Editing a minibinder against a DUF59 domain-containing protein

The starting design is a helical minibinder of 91 residues, and its third and fourth helices lie against the target, a DUF59 domain-containing protein from Chloroflexota.

Target sequence: MSEQTNTSSPKPNRPEWEARKTHPKLAEQAEKALRTVVDPELGMDVVTLGLIRNLQIFDESANLVMILTTPFCPYGPAILEAARRKVEEALQKPTTIELGEEIWERDMMEEGAAEMLGLW

Starting binder sequence: SEEEDEEIFEEITEELIEVIEEFLEEIEDLSEEEKEFLEEEKKGAKHKGPRSLLYMIYKLAFLYYSKANSRLRSKLKRLWYSLVDIVRRRR

Modelled complex:
Amino acid sequence: MSEQTNTSSPKPNRPEWEARKTHPKLAEQAEKALRTVVDPELGMDVVTLGLIRNLQIFDESANLVMILTTPFCPYGPAILEAARRKVEEALQKPTTIELGEEIWERDMMEEGAAEMLGLW
Amino acid sequence: SEEEDEEIFEEITEELIEVIEEFLEEIEDLSEEEKEFLEEEKKGAKHKGPRSLLYMIYKLAFLYYSKANSRLRSKLKRLWYSLVDIVRRRR
């Protein structure tokens, strides 16, 4: 049972990417690129939705961990590939992508994003 | 019953194995790597706990839901939601 009912805003369950600690400028570039990748079901970018769970940057490569809002979206593989390509282009590094094991929840979205969906 | 969750979980596991077998049989353009992946998932299914099995369904849906017929799609969804309830109780 959740600790709150009606209208409460639980703390955002937003991941802290490893790359923000190790390569903050490159992580910012990757984030900017990733914000151009939109989930066609919800019409929001994958970073706002909290779908990018981690980014790791190494000397000659990068790795993304990403989830989806639902496993039943027919566009899921294409969205993951688009995210991989955007980071690869932004960082000029071979980039791999993994499907994360977390189940997407509304509190993974950026502050205020869930309210914007409700207004639509 | 005293073992409702275990009985439900065992049934989900058996049905998931059947889904994997149907993917191997019905999807014509599987690569050798994909066939090997599906065979390994099938072999491992009975050894997984609820969270691991939930992730297996997630991966199978991610990869093959769009290629599945409507019956298999409905079956995957039913298995997913049945197992989600079990996993969330253990959070």
């Amino acid at each position: 049972m959740s600790e709150q009912t009606n209208t409460s805003s639980p703390k955002p369950n937003r991941p802290e990417w490893e790359a923000r600690k190790t390569h903050p400028k490159l992580a910012e570039q990757a984030e900017k690129a990733l914000r151009t990748v939109v989930d066609p079901e919800l019409g929001m970018d994958v970073v706002t939705l909290g779908l990018i769970r981690n980014l790791q940057i190494f000397d000659e490569s990068a790795n993304l961990v990403m989830i989806l809002t639902t496993p039943f979206c027919p566009y899921g593989p294409a969205i993951l590939e688009a995210a991989r390509r955007k980071v690869e282009e932004a960082l000029q590094k071979p980039t791999t992508i993994e499907l994360g094991e977390e189940i997407w929840e509304r509190d993974m979205m950026e502050e205020g994003a869930a309210e914007m969906l409700g207004l639509w | 019953s005293e073992e409702e969750d275990e009985e439900i979980f065992e049934e989900i596991t058996e049905e998931l194995i059947e889904v994997i077998e149907e993917f191997l049989e019905e999807i014509e353009d599987l690569s050798e790597e994909e066939k090997e992946f599906l065979e390994e998932e099938k072999k491992g299914a009975k050894h997984k706990g609820p969270r691991s099995l939930l992730y297996m369904i997630y991966k199978l849906a991610f990869l093959y839901y769009s290629k599945a017929n409507s019956r298999l799609r409905s079956k995957l969804k039913r298995l997913w939601y049945s197992l989600v309830d079990i996993v969330r109780r253990r959070r």

From the binder's third helix, Tyr55 and Tyr58 hydrogen-bond to the target's backbone, while Phe62 rests among the target's Leu68, Gly76, Pro77, Leu80 and Leu99. The binder's Ala61, Tyr65, Lys77, Trp80 and Tyr81 gather around a target loop bearing Pro71 and Phe72. All structures and changes in binding described here are computed, and none has been checked by measurement. Each round edits the best design so far, called the parent, and is judged against it.

Does Y55V favour binding or disfavour it? Neither, the prediction suggests. The binder's Tyr55 hydrogen-bonds to the backbone of target Leu99 and leans against target Glu101. Valine keeps only the Glu101 contact, so the hydrogen bond appears dispensable. The starting design remains the parent.

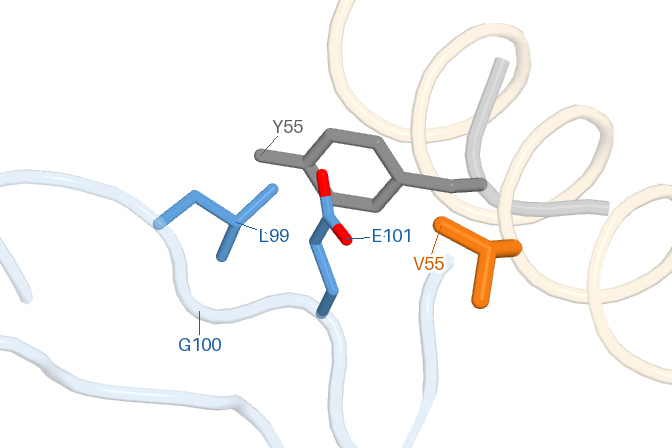
Y55V beside Leu99, Gly100 and Glu101, with the old side chain in gray, the new one in orange and target residues in blue. Each close-up shows one of several predicted models, with close polar atoms joined by dashes; some don't hold up in repeat predictions, and the text doesn't count them.

Is it true that L54K would impair recognition of the target? It is: recognition is predicted to suffer. The binder's Leu54, in the third helix, has no consistent contact at this stage, and lysine only grazes target Ile103. A charged group may be a poor neighbour for that nonpolar side chain. Leucine stays.

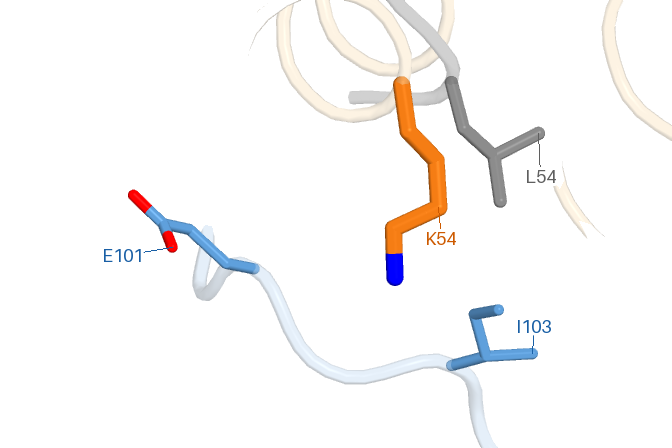
L54K with target Glu101 and Ile103.

Assume Y55F were introduced. Is binding predicted to drop? No, it is predicted to rise. Removing the hydroxyl gives up the hydrogen bond to target Leu99, while the ring still meets target Glu101. Since valine merely matches tyrosine, a fully nonpolar ring may suit this spot best, though the contacts alone do not explain the gain. The Y55F variant becomes the parent.

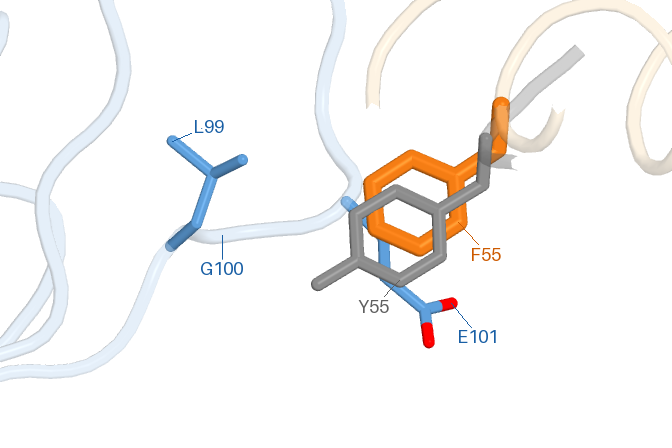
Y55F with target Leu99, Gly100 and Glu101.

What is the likely effect of L54I, F55Y and F62Y together? A large loss in predicted binding. In this parent the binder's Leu54 touches target Ile103, as does isoleucine, and either ring at position 55 meets target Glu101. Tyr62, however, loses target Leu68 and Gly76 while keeping Pro77, Leu80 and Leu99. A hydroxyl may fit badly in that nonpolar pocket, but the round also undoes the helpful Y55F, so no single edit can be blamed. None is kept.

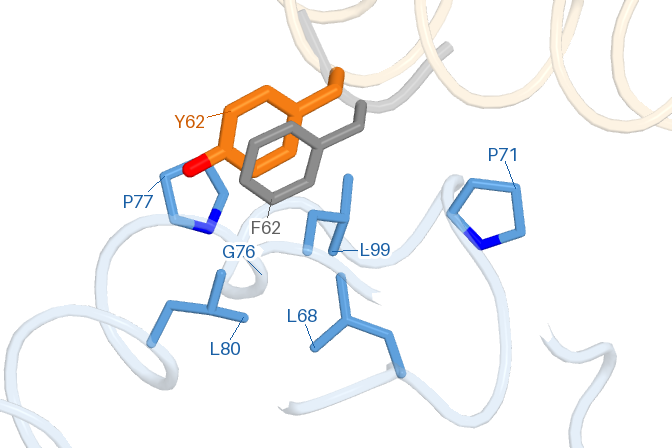
F62Y with target Leu68, Pro71, Gly76, Pro77, Leu80 and Leu99.

What is the net effect of giving the parent R91K? The model shows essentially none. The parent's Arg91, at the very end of the binder, forms a salt bridge with target Glu105. Lysine keeps the charge but finds no lasting partner. An exposed ion pair on a mobile chain end plausibly contributes little. The parent is unchanged.

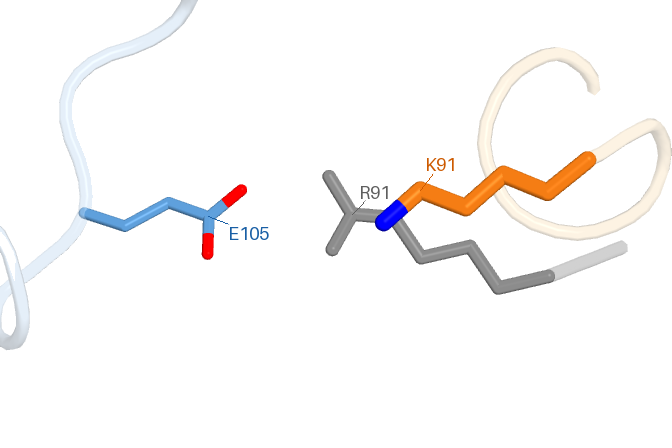
R91K with target Glu105.

What happens when the binder carries Y58R? Predicted binding deteriorates sharply. The binder's Tyr58 lies against target Pro71 and Leu99 and hydrogen-bonds to the backbone of target Leu68. With arginine, the complex cannot be modelled reliably, so there are no new contacts to interpret. Burying a charge between nonpolar residues is a plausible cause, and the edit is dropped.

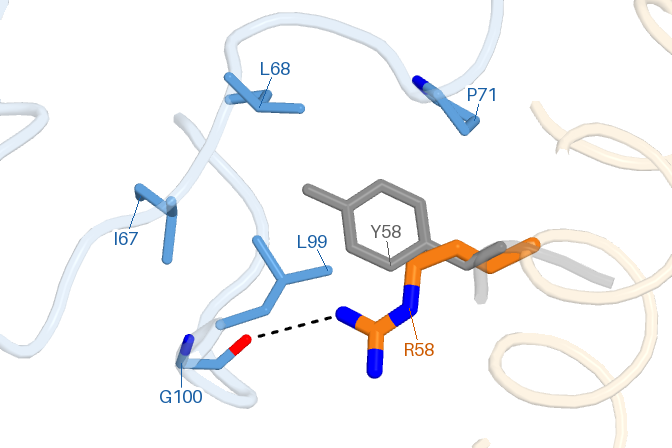
Y58R with target Ile67, Leu68, Pro71, Leu99 and Gly100.

Does Y81I help binding or hinder it? It is predicted to hinder it. Tyr81, in the binder's fourth helix, rests against target Phe72, whereas the shorter, branched isoleucine makes no dependable contact. The binder's Tyr58 picks up target Ile103, but that apparently cannot make up for losing the contact between rings. Tyrosine stays.

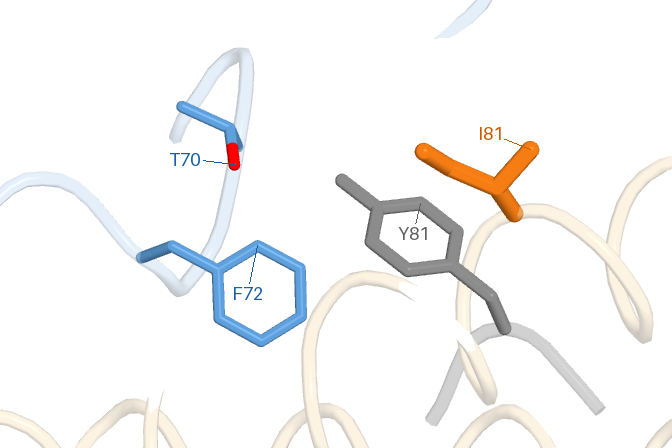
Y81I with target Thr70 and Phe72.

Would E4A, Y58M and K77E together impair recognition? No, predicted recognition stays about steady. Binder position 4, in the first helix, is off the interface with either residue. Met58 keeps target Pro71 but gives up Leu99 and the hydrogen bond to Leu68. Glu77 touches target Phe72 as lysine does, perhaps through the carbon stretch both share. Each edit seems tolerable, although opposing effects could cancel. The parent stands.

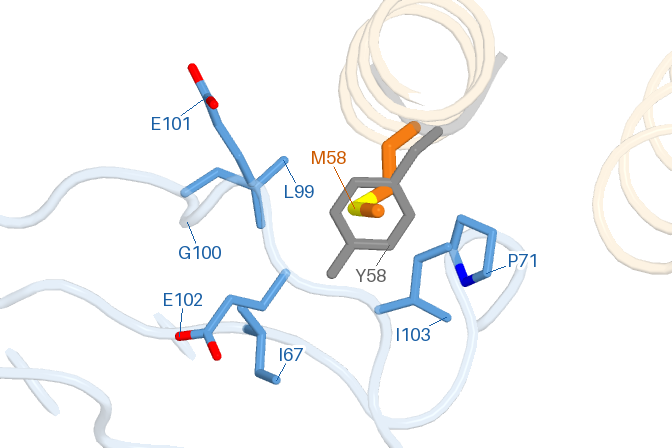
Y58M with target Ile67, Pro71, Leu99, Gly100, Glu101, Glu102 and Ile103.

Suppose F55N, F62L and L76F were introduced. Is binding predicted to drop? Yes, and steeply. The binder's Asn55 still meets target Glu101, and its Leu62 keeps target Gly76, Pro77, Leu80 and Leu99 but loses Leu68. In the fourth helix, Phe76 settles against target Phe72, which leucine only brushes. Giving up two aromatic rings may outweigh that added contact, but the edits are not separated here. All are discarded.

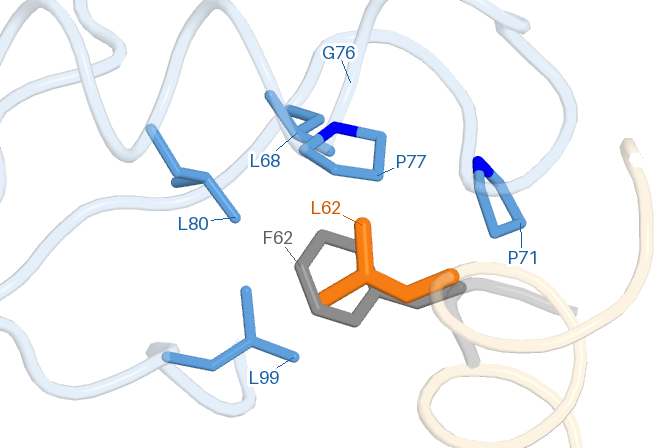
F62L with target Leu68, Pro71, Gly76, Pro77, Leu80 and Leu99.

What is R91H likely to do? Nothing much to predicted binding. Histidine, shorter than arginine and mostly uncharged, loses the salt bridge to target Glu105 and forms nothing in its place. As with lysine, this suggests that the bridge is optional. The parent keeps Arg91.

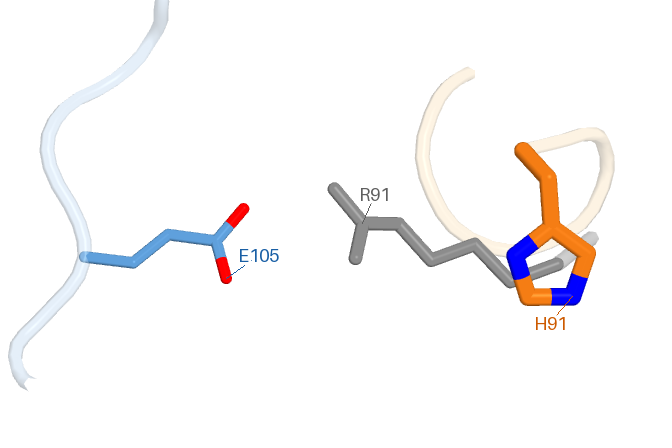
R91H with target Glu105.

What is the net effect of altering the parent with A61V? A net loss in predicted binding. The binder's Ala61 sits against target Pro71 and Phe72, and valine touches the same residues, so the contacts offer no explanation. Its extra methyl groups may crowd a tight space, and valine is also less suited to a helix. Alanine stays.

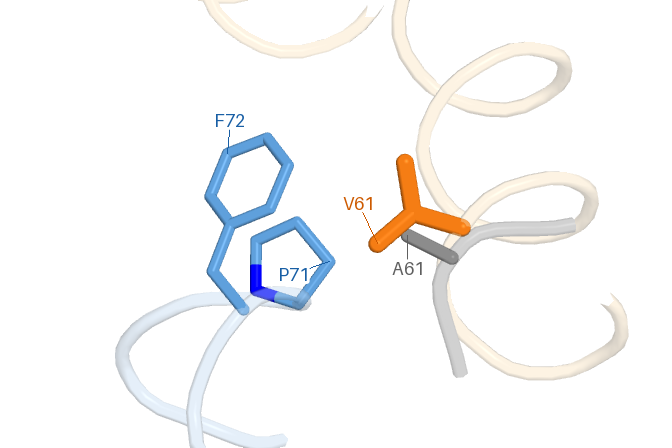
A61V with target Pro71 and Phe72.

What happens when the binder carries Y58M, L63Y and R73Q? Binding is expected to improve. Met58 retains target Leu99 while losing Pro71 and the hydrogen bond to Leu68. Binder positions 63 and 73, in the third and fourth helices, have no regular target contact before or after. The contacts do not account for the gain, and because Y58M appeared earlier in a neutral combination, it cannot simply take the credit. All three edits pass into the new parent.

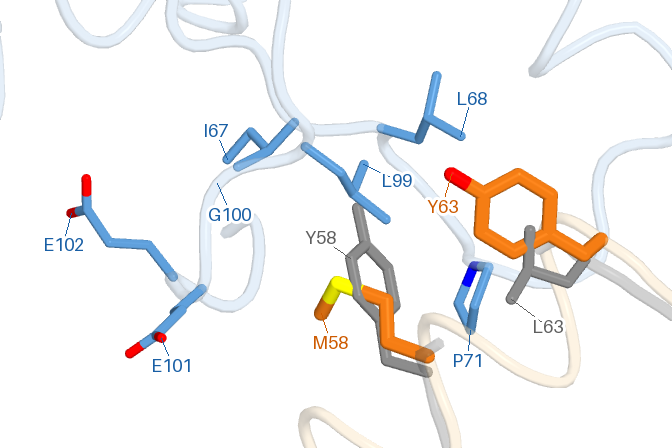
Y58M and L63Y, with target Ile67, Leu68, Pro71, Leu99, Gly100, Glu101 and Glu102.

Does M58R favour binding or disfavour it? It is predicted to disfavour it strongly. The binder's Met58 offers target Leu99 a nonpolar side chain, and with arginine there is again no trustworthy model of the complex. Both residues are long and flexible, which points to the bulky charged tip as the difficulty. Methionine stays.

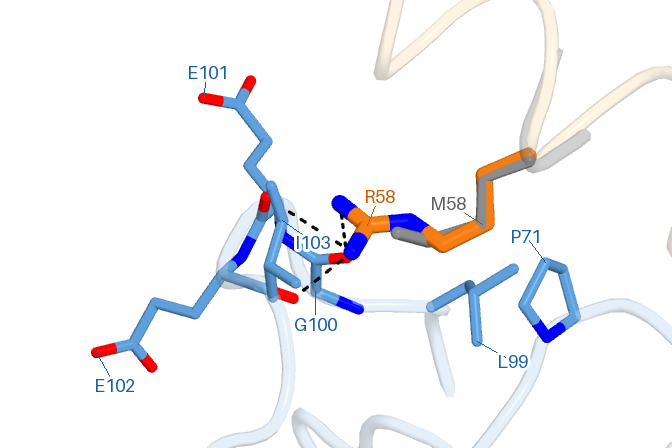
M58R with target Pro71, Leu99, Gly100, Glu101, Glu102 and Ile103.

Is it true that W80Y would impair recognition? No, recognition is expected to improve. Trp80, in the binder's fourth helix, spans target Pro71, Phe72 and Ile103. Tyrosine keeps Pro71 and Phe72 but lets go of Ile103, and the binder's Met58 loses target Leu99. The smaller ring may let the target loop seat more comfortably, although the lost contacts do not themselves explain a gain. This variant becomes the parent.

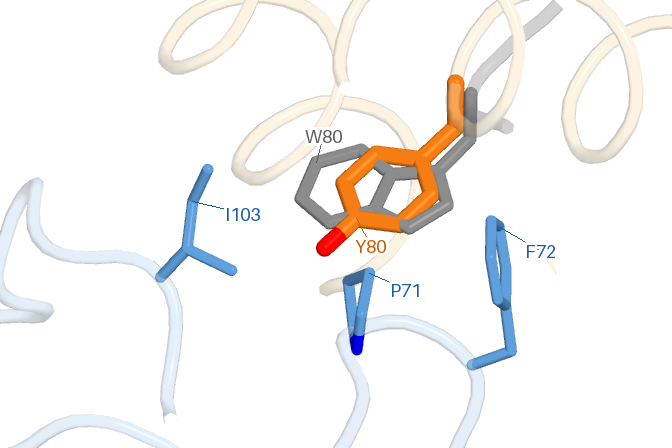
W80Y with target Pro71, Phe72 and Ile103.

Assume F62W were introduced. Is binding predicted to drop? Yes, by a wide margin. Tryptophan keeps target Leu68, Gly76, Pro77 and Leu80 but loses Leu99. The binder's Phe55, which in this parent also reaches target Leu99 and Gly100, loses both. The larger ring probably overfills the pocket and shifts the third helix away from the target's strand. Phenylalanine stays.

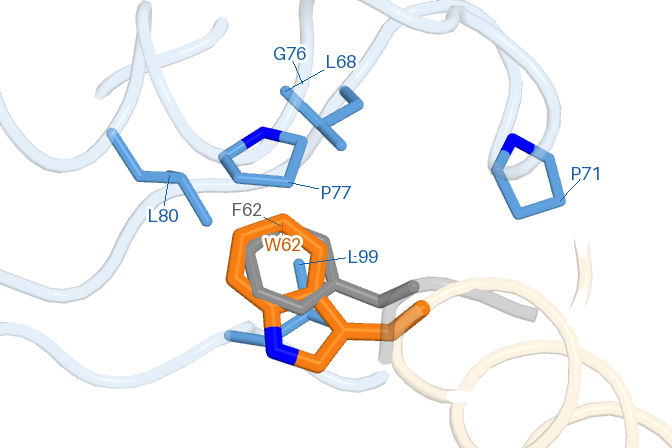
F62W with target Leu68, Pro71, Gly76, Pro77, Leu80 and Leu99.

What is the likely effect of M58K, Y65R and R88E together? A large loss in modelled binding. The binder's Met58 now touches target Pro71; lysine keeps that, adds Leu99 and hydrogen-bonds to the backbone of Gly100 and Glu102. At binder position 65, arginine abandons target Phe72 to lie against Pro74 and Pro77, hydrogen-bonding to the Pro74 backbone. Glu88 loses arginine's faint contacts with target Ile103, Trp104 and Glu105, while the binder's Tyr81 gains a hydrogen bond to target Thr70. The new bonds may not repay burying charges and uncovering Phe72, and Glu88 may be repelled by the acidic loop, but these effects cannot be separated. The parent is retained.

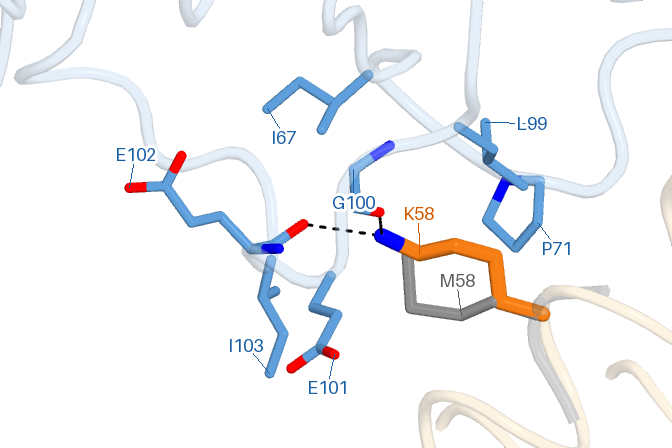
M58K with target Ile67, Pro71, Leu99, Gly100, Glu101, Glu102 and Ile103.

The best design overall carries Y55F, Y58M, L63Y, R73Q and W80Y. It is predicted to bind far better than the starting design, and its interface is modelled with confidence.

Final binder sequence: SEEEDEEIFEEITEELIEVIEEFLEEIEDLSEEEKEFLEEEKKGAKHKGPRSLLFMIMKLAFYYYSKANSRLQSKLKRLYYSLVDIVRRRR

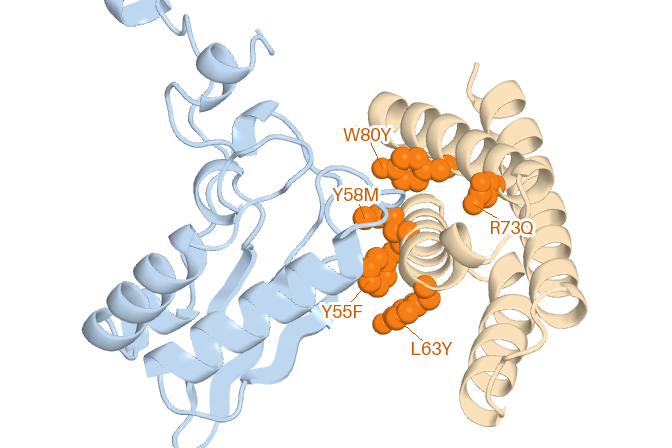
The whole final complex, with the target in pale blue, the binder in pale orange and side chains that differ from the start as orange spheres.

For this target, the predictions favour closely fitted nonpolar side chains. Binder position 62 does best with phenylalanine, in the pocket formed by target Leu68, Gly76, Pro77, Leu80 and Leu99. Tryptophan is strongly disfavoured there, as are the combinations containing tyrosine or leucine. Phenylalanine is also preferred at position 55, along target Leu99 to Glu101, with leucine at 54 beside target Ile103 and an uncharged methionine or tyrosine at 58.

Around target Pro71 and Phe72, the predictions favour a small alanine at binder position 61, tyrosine over tryptophan at 80 and tyrosine over isoleucine at 81. Tyr65 also covers Phe72, though it is only replaced alongside other edits. The charge at binder position 77 and the salt bridge from Arg91 appear to matter little. The changes to avoid are positive charge at 54 or 58, extra bulk at 61 or 62, and trading nonpolar contact for hydrogen bonds, since more of them need not improve predicted binding.